# Side chain swaps in a helical minibinder against a Burkholderia DUF357 protein

The starting design was a 65-residue minibinder whose two helices lay against a largely helical surface of the target, a DUF357 domain-containing protein from Burkholderia.

Target sequence: MRRSRMSEHVNSAIRAADELDASMRAFRYVGAIFDAIFCYLRSGTIDHSALMYLCEAGHEIAAQHSKRAIEASWDVRHDRLLESTDSQGGEG

Starting binder: MSEADKEIEEEGEKGAREVKEAYGKFRESGDFDELAEAFDSFAEIFEEIIEKLKEEEEEEEEEEE

Modelled complex:
């Protein structure tokens, strides 16, 4: 029988690590798109439709991962507050 | 090469540089608020390029006829 006894602190740390890893992969994707735009323009052979599509994809990835990072920030903050037992103004 | 193409090239190069700098910096820190700000900046750069590409395509169509 698998136990759900893993502490909430360990689960929160795993989620934060997963989200950081997802953000780092997104940086790689966005960077590759910027590199592709730069290379196309320097080649002197520009397919504007391809550039537009790449930029729209890059924008979507960046916007999505900004939202995910904000949610991860809130999760980390909420877990820290719950750990500090702030119901009585912090010290208890 | 048009002025718009040159501006797009500069924005693309800026974006690529910012991503590389942010990647190395934030992998160590893990600060999600800073990650969100970096992604917002990247999105703004893409929007700028998209607008310039639309303007350039419209100008090229007008010049054809």
């Amino acid at each position: 029988m698998r136990r759900s006894r893993m502490s909430e602190h360990v689960n929160s740390a795993i989620r934060a690590a997963d989200e950081l890893d997802a953000s780092m992969r997104a940086f790689r994707y966005v960077g590759a798109i910027f590199d592709a735009i730069f290379c196309y323009l320097r080649s002197g052979t520009i397919d504007h439709s391809a550039l537009m599509y790449l930029c729209e994809a890059g924008h979507e990835i960046a916007a999505q991962h900004s939202k995910r990072a904000i949610e991860a920030s809130w999760d980390v903050r909420h877990d820290r507050l719950l750990e500090s037992t702030d119901s009585q103004g912090g010290e208890g | 090469m048009s002025e718009a193409d040159k501006e797009i090239e500069e924005e693309g190069e800026k974006g690529a540089r910012e991503v590389k700098e942010a990647y190395g910096k934030f992998r160590e820190s893990g600060d999600f608020d800073e990650l969100a700000e970096a992604f917002d900046s990247f999105a703004e750069i893409f929007e700028e390029i998209i607008e310039k590409l639309k303007e350039e395509e419209e100008e090229e169509e007008e010049e054809e006829e």

The binder's first helix ran past the target's M24, F27, F34, F38 and L41. Its second helix presented F32, F39, F42 and F46 to a mostly nonpolar surface, with polar contacts alongside. All structures and binding effects here were computed estimates, and would need experiments to confirm them.

## Variant 1

The swaps were G to A at position 15, A to L at 43 and I to Y at 45. G15 had grazed the target's F34, A43 had grazed H59 and A62, and I45 had rested on F34.

Together they reduced predicted binding. L43 reached the target's H59, A62 and A63, and Y45 stayed on F34, but the binder's V19 lost G31 and F34. The added bulk may have nudged the first helix away.

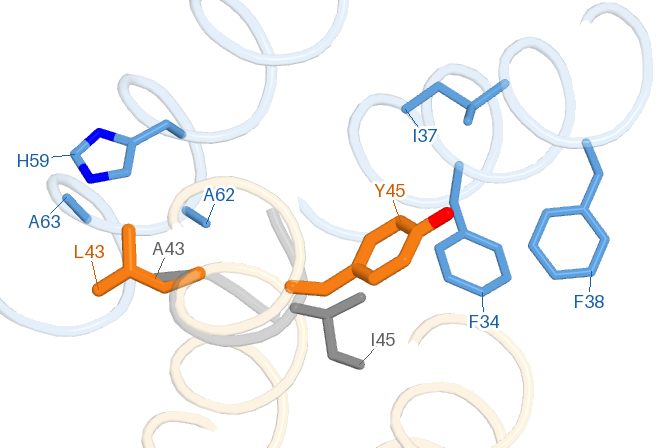
A to L at 43 and I to Y at 45 near the target's F34, H59, A62 and A63, with old side chains gray, new ones orange and target residues blue. Throughout, dashed lines are the polar contacts of just the one model drawn; a bond that most other predictions lack is treated as absent in the text.

## Variant 2

Next came E to I at position 13, A to V at 36 and F to N at 39. E13 had touched the target's F38, and A36 had touched I70 while its backbone hydrogen-bonded to S66. F39 had nestled among S23, A26, F27, A62, H65 and S66.

This binder was predicted to bind far less tightly. I13 kept the target's F38, V36 lost the hydrogen bond, and N39 lost S23, A26 and A62. A small amide probably filled the ring's pocket poorly, though that swap was not isolated.

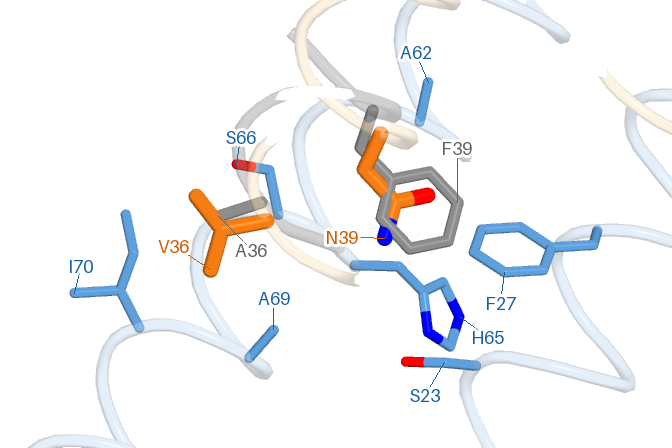
F to N at 39 and A to V at 36, with the target's S23, F27, A62, H65, S66 and I70.

## Variant 3

This variant combined V to S at position 19, F to E at 39 and F to M at 46. V19 had met the target's F27, G31 and F34, and F39 had filled its pocket beside F27. F46 had sat among V30, I33, F34, I37, C55, G58 and H59.

The complex was expected to be far less stable, and no reliable binding arrangement emerged. Altering these nonpolar anchors at once, and putting a charge in one pocket, was plausibly too much.

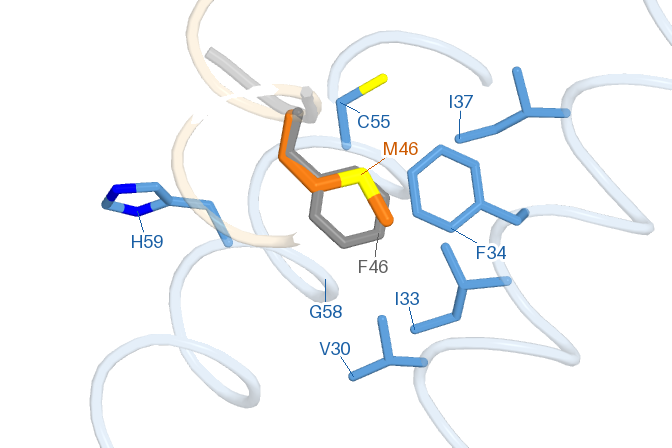
F to M at 46, with the target's V30, I33, F34, I37, C55, G58 and H59.

## Variant 4

Here F to L at position 46 stood alone, replacing the ring that reached from the target's V30 across to H59.

The binder ranked below the current lead in predicted binding. L46 kept the target's F34, C55, G58 and H59 but fell short of V30, I33 and I37. Being hydrophobic was apparently not enough, and the pocket seemed to need the ring's reach.

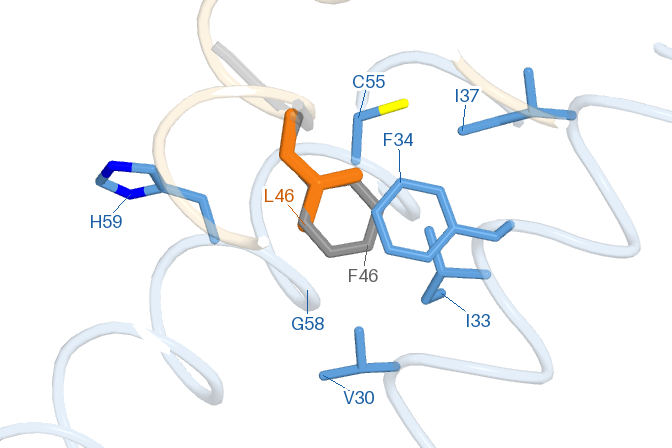
F to L at 46 amid the target's V30, I33, F34, I37, C55 and H59.

## Variant 5

The swaps were A to Q at position 36, F to W at 42 and E to S at 60. A36 had met the target's S66 and I70, F42 had lain against F27, V30 and F34, and E60 had brushed H48.

The model suggested less avid binding. Q36 lost the hydrogen bond to the target's S66, and S60 made no lasting contact. W42 traded F34 for G31, while the binder's V19 lost both, so the larger ring may have crowded its neighbor out.

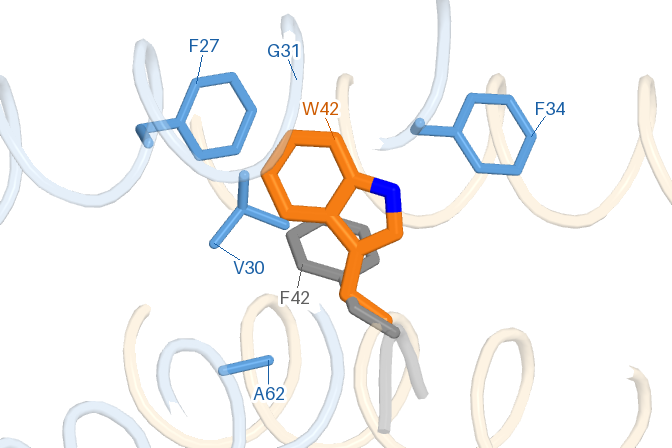
F to W at 42 beside the target's F27, V30, G31 and F34.

## Variant 6

The single swap was Y to M at position 23, where the tyrosine had leaned on the target's M24 and F27.

The predicted binding outlook was about neutral. M23 kept the target's F27 and exchanged M24 for R28, suggesting that an aromatic ring was optional here.

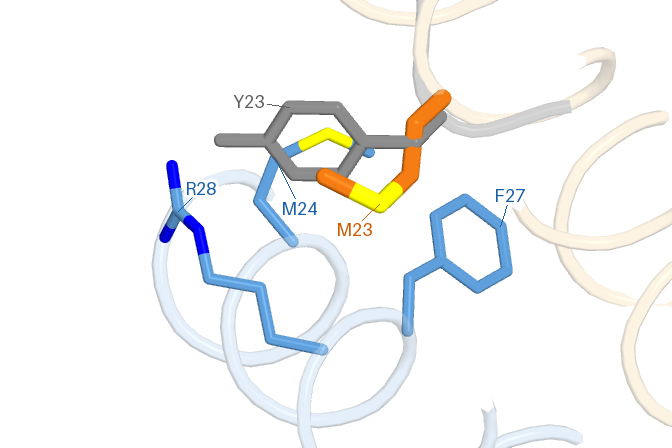
Y to M at 23 near the target's M24, F27 and R28.

## Variant 7

Y to E at position 23 put an acid in place of that same ring on the target's M24 and F27.

This left predicted binding basically as it was. E23 still touched the target's F27 and formed a salt bridge with R28, but the binder's R27 also came close to R28. That repulsion, or the lost M24 contact, may have offset any gain.

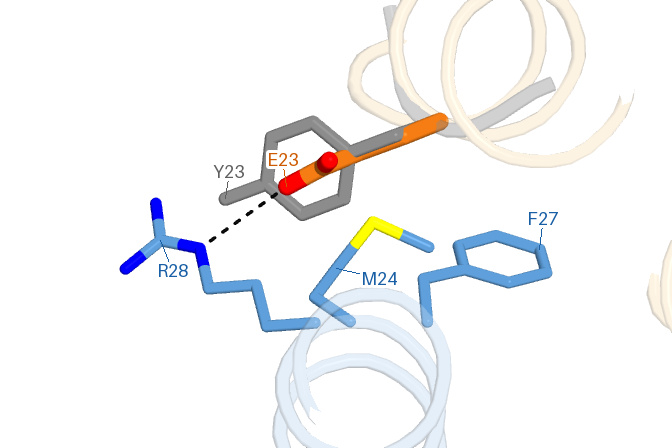
Y to E at 23, with the target's M24, F27 and R28.

## Variant 8

A to S at position 38 added a hydroxyl to a methyl group that had touched the target's F27.

This binder was expected to bind about as tightly as the current lead. S38 had no persistent contact, while the binder's F26 picked up the target's L20 and M24. The alanine probably contributed little, or its loss was compensated.

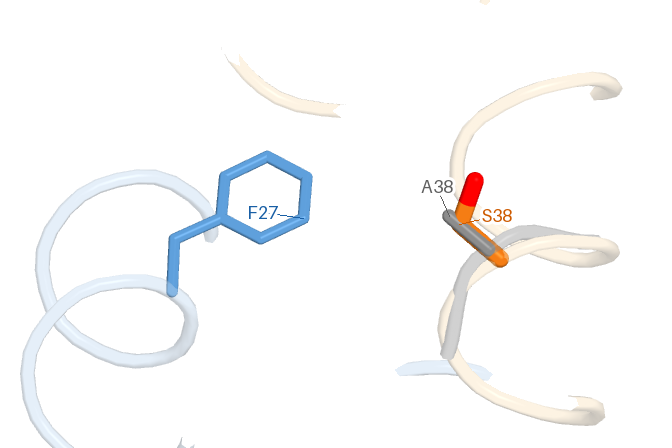
A to S at 38 next to the target's F27.

## Variant 9

The swaps were G to A at position 12, F to K at 32 and K to R at 54. G12 had skimmed the target's F34, and K54 had touched M52. F32 had spread across A16, E19, L20, A69, A72, S73 and V76.

The modelled complex was about as stable as before. K32 let go of that whole patch and R54 only grazed the target's M52, while A12 gained I37 and F38. Either F32 mattered less than its footprint implied, or gains elsewhere masked the loss.

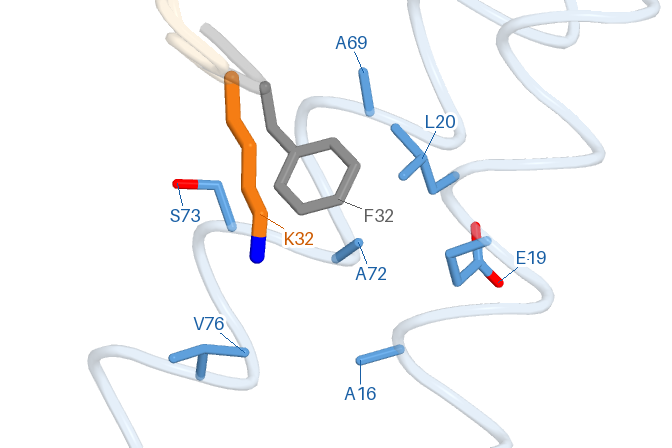
F to K at 32 by the target's A16, E19, L20, A69, A72, S73 and V76.

## Variant 10

F to W at position 42 came with K to N at 54 and E to D at 56. F42 had met the target's F27, V30 and F34, K54 had met M52, and E56 had met H48.

The prediction placed this binder below the current lead. N54 hardly reached the target's M52, and D56 lost H48. As in variant 5, W42 shifted toward G31 and the binder's V19 lost G31 and F34. The repeat pointed to crowding by tryptophan, without isolating it.

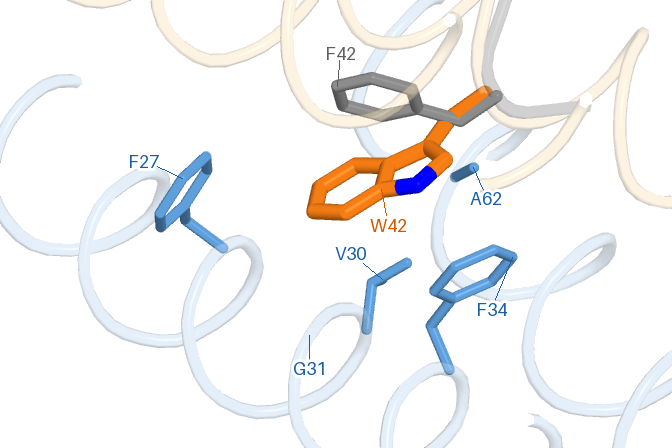
F to W at 42, with the target's F27, V30, G31, F34 and A62.

## Variant 11

This variant combined R to K at position 27, L to Q at 35 and F to V at 39. R27 had touched the target's M24, L35 had touched S23 and F27, and F39 had occupied the pocket between F27 and S66.

Binding was predicted to be far less avid, and the model could not place the binder with confidence. Every variant replacing F39 had fared very poorly, which made it the main suspect, although it never changed alone.

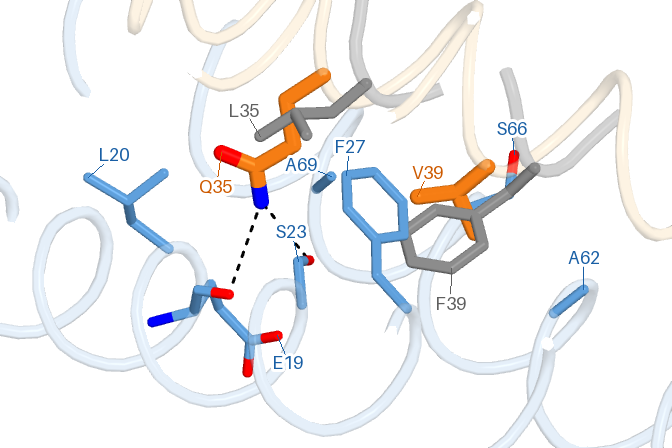
F to V at 39 and L to Q at 35 near the target's S23, F27, A62 and S66.

## Variant 12

The swaps were G to S at position 12, I to M at 49 and E to R at 57. G12 had skimmed the target's F34, I49 had touched C55, and E57 had lacked a regular partner.

The predicted outlook was positive, and this became the current lead, with all three swaps carried forward. S12 settled against the target's F34, I37 and F38, M49 spanned F34 and C55, and R57 brushed M52. Fuller packing around F34 was a plausible reason, though no single swap could claim it.

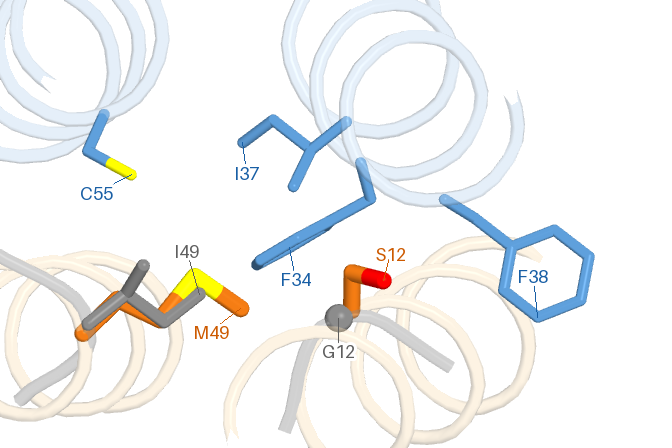
I to M at 49 and G to S at 12 around the target's F34, I37, F38 and C55.

## Variant 13

Next were E to W at position 9, E to I at 13 and E to S at 56. E9 had lain along the target's F38 and L41 and formed a salt bridge with R42. E13 had touched F38, and E56 had grazed H48.

The combination lowered predicted binding. W9 kept the target's F38 and L41, I13 kept F38, and S56 found no partner. The greasier side chains gained no new neighbors and the salt bridge was gone, which may explain the drop.

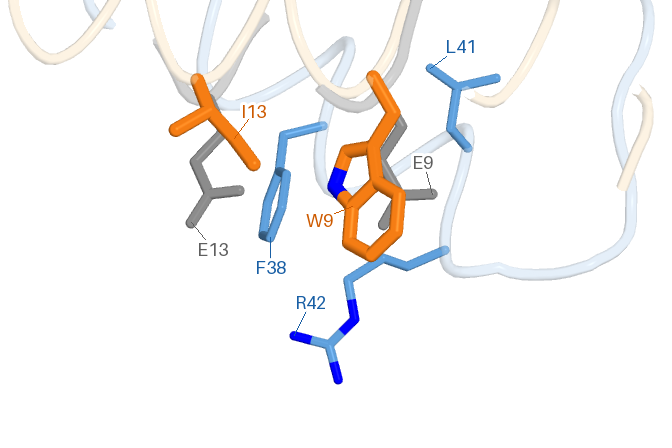
E to W at 9 and E to I at 13 by the target's F38, L41 and R42.

## Variant 14

The swaps were M to L at position 1, S to G at 12 and I to V at 50. M1 had touched the target's L41, S12 had touched F34, I37 and F38, and I50 had touched M52, C55 and E56.

This binder was expected to bind less tightly than the current lead. L1 only skimmed the target's L41 and I46, G12 lost I37 and F38, and V50 lost M52. Each swap thinned the packing, so the cost may have been shared.

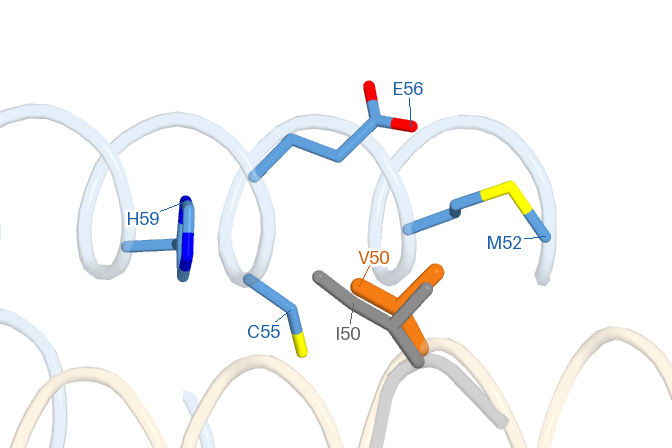
I to V at 50, with the target's M52, C55, E56 and H59.

## Variant 15

F to L at position 42 replaced the ring lying against the target's F27, V30 and F34.

The complex was predicted to be about as stable as before. L42 lost the target's V30 but kept F27 and F34. Unlike position 46, this site seemed content with a smaller hydrophobe.

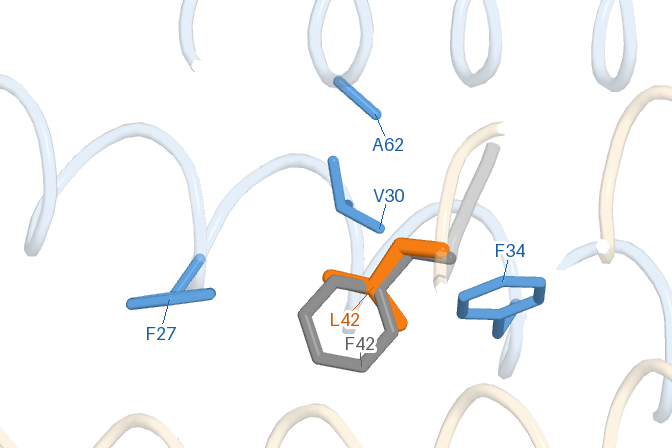
F to L at 42 beside the target's F27, V30 and F34.

## Variant 16

L to G at position 35 removed a side chain that touched the target's M24 and F27 in the current lead.

The binder ranked higher in predicted binding and became the current lead, carrying G35 forward. The glycine only skimmed the target's F27 and A69, but the binder's F26 gained L20, S23 and M24. Glycine usually destabilizes helices, yet here it may have made room for a neighboring ring to settle in.

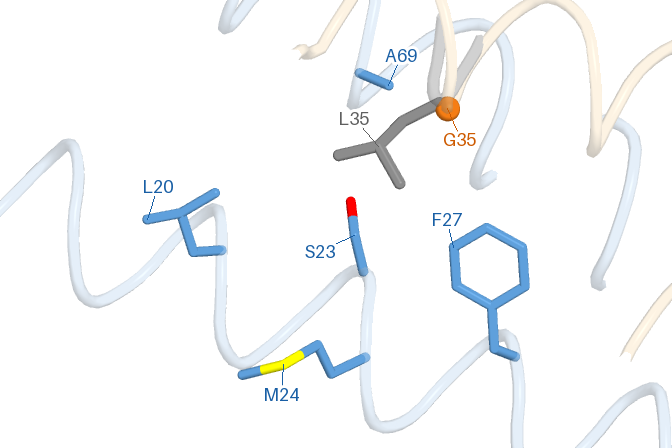
L to G at 35 near the target's L20, S23, M24, F27 and A69.

## Variant 17

F to L at position 42 was tried with G35 in place, where F42 still met the target's F27, V30 and F34.

The model suggested binding much as before. L42 retained all those neighbors, again implying that leucine could stand in for the ring. The current lead kept F42.

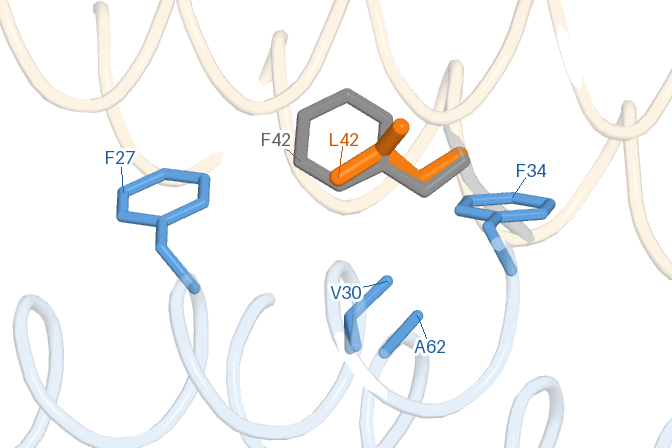
F to L at 42, with the target's F27, V30, F34 and A62.

## Variant 18

A to E at position 22 replaced a methyl group resting on the target's F27.

The predicted outlook was roughly neutral. E22 only grazed the target's F27, so the original contact was probably a minor one.

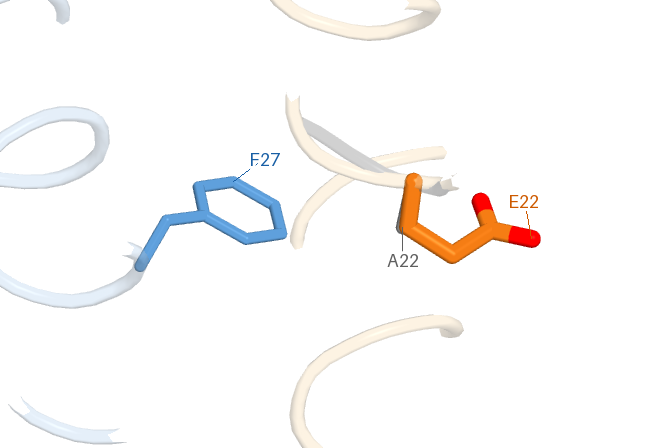
A to E at 22 next to the target's F27.

## The best design and what the target wanted

The best design was variant 16, which carried S12, G35, M49 and R57 and ranked far above the start in predicted binding.

Final binder: MSEADKEIEEESEKGAREVKEAYGKFRESGDFDEGAEAFDSFAEIFEEMIEKLKEEREEEEEEEE

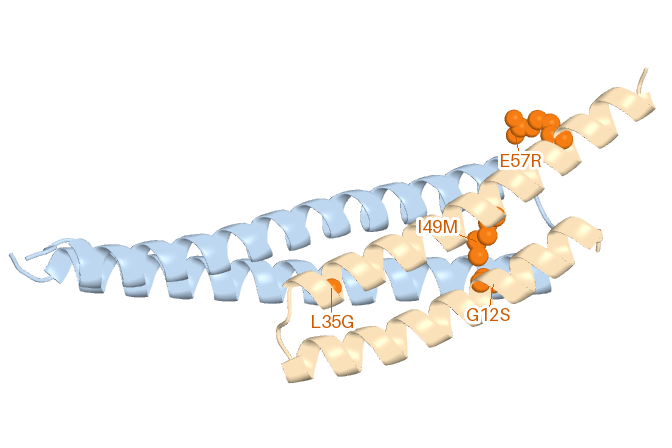
The whole final complex, with the target pale blue, the binder pale orange and side chains that differ from the start as orange spheres.

The predictions favored a nonpolar core built around the target's F27 and F34. Phenylalanine was preferred at binder position 46 and, on evidence from combined swaps, at 39. Position 42 accepted phenylalanine or leucine. Glycine beat leucine at 35, apparently by making room for the binder's F26, while serine at 12 and methionine at 49 improved the prediction as a group with R57.

Binder positions 22, 23 and 38 tolerated the swaps tried. The best design also retained V19, I50, the salt bridge from E9 to the target's R42, and the backbone hydrogen bond from A36 to the target's S66, though none was tested alone. The predictions argued against shrinking the rings at 39 and 46, putting polar side chains at 39, and adding bulk, such as tryptophan at 42, that could push the binder's V19 off the target.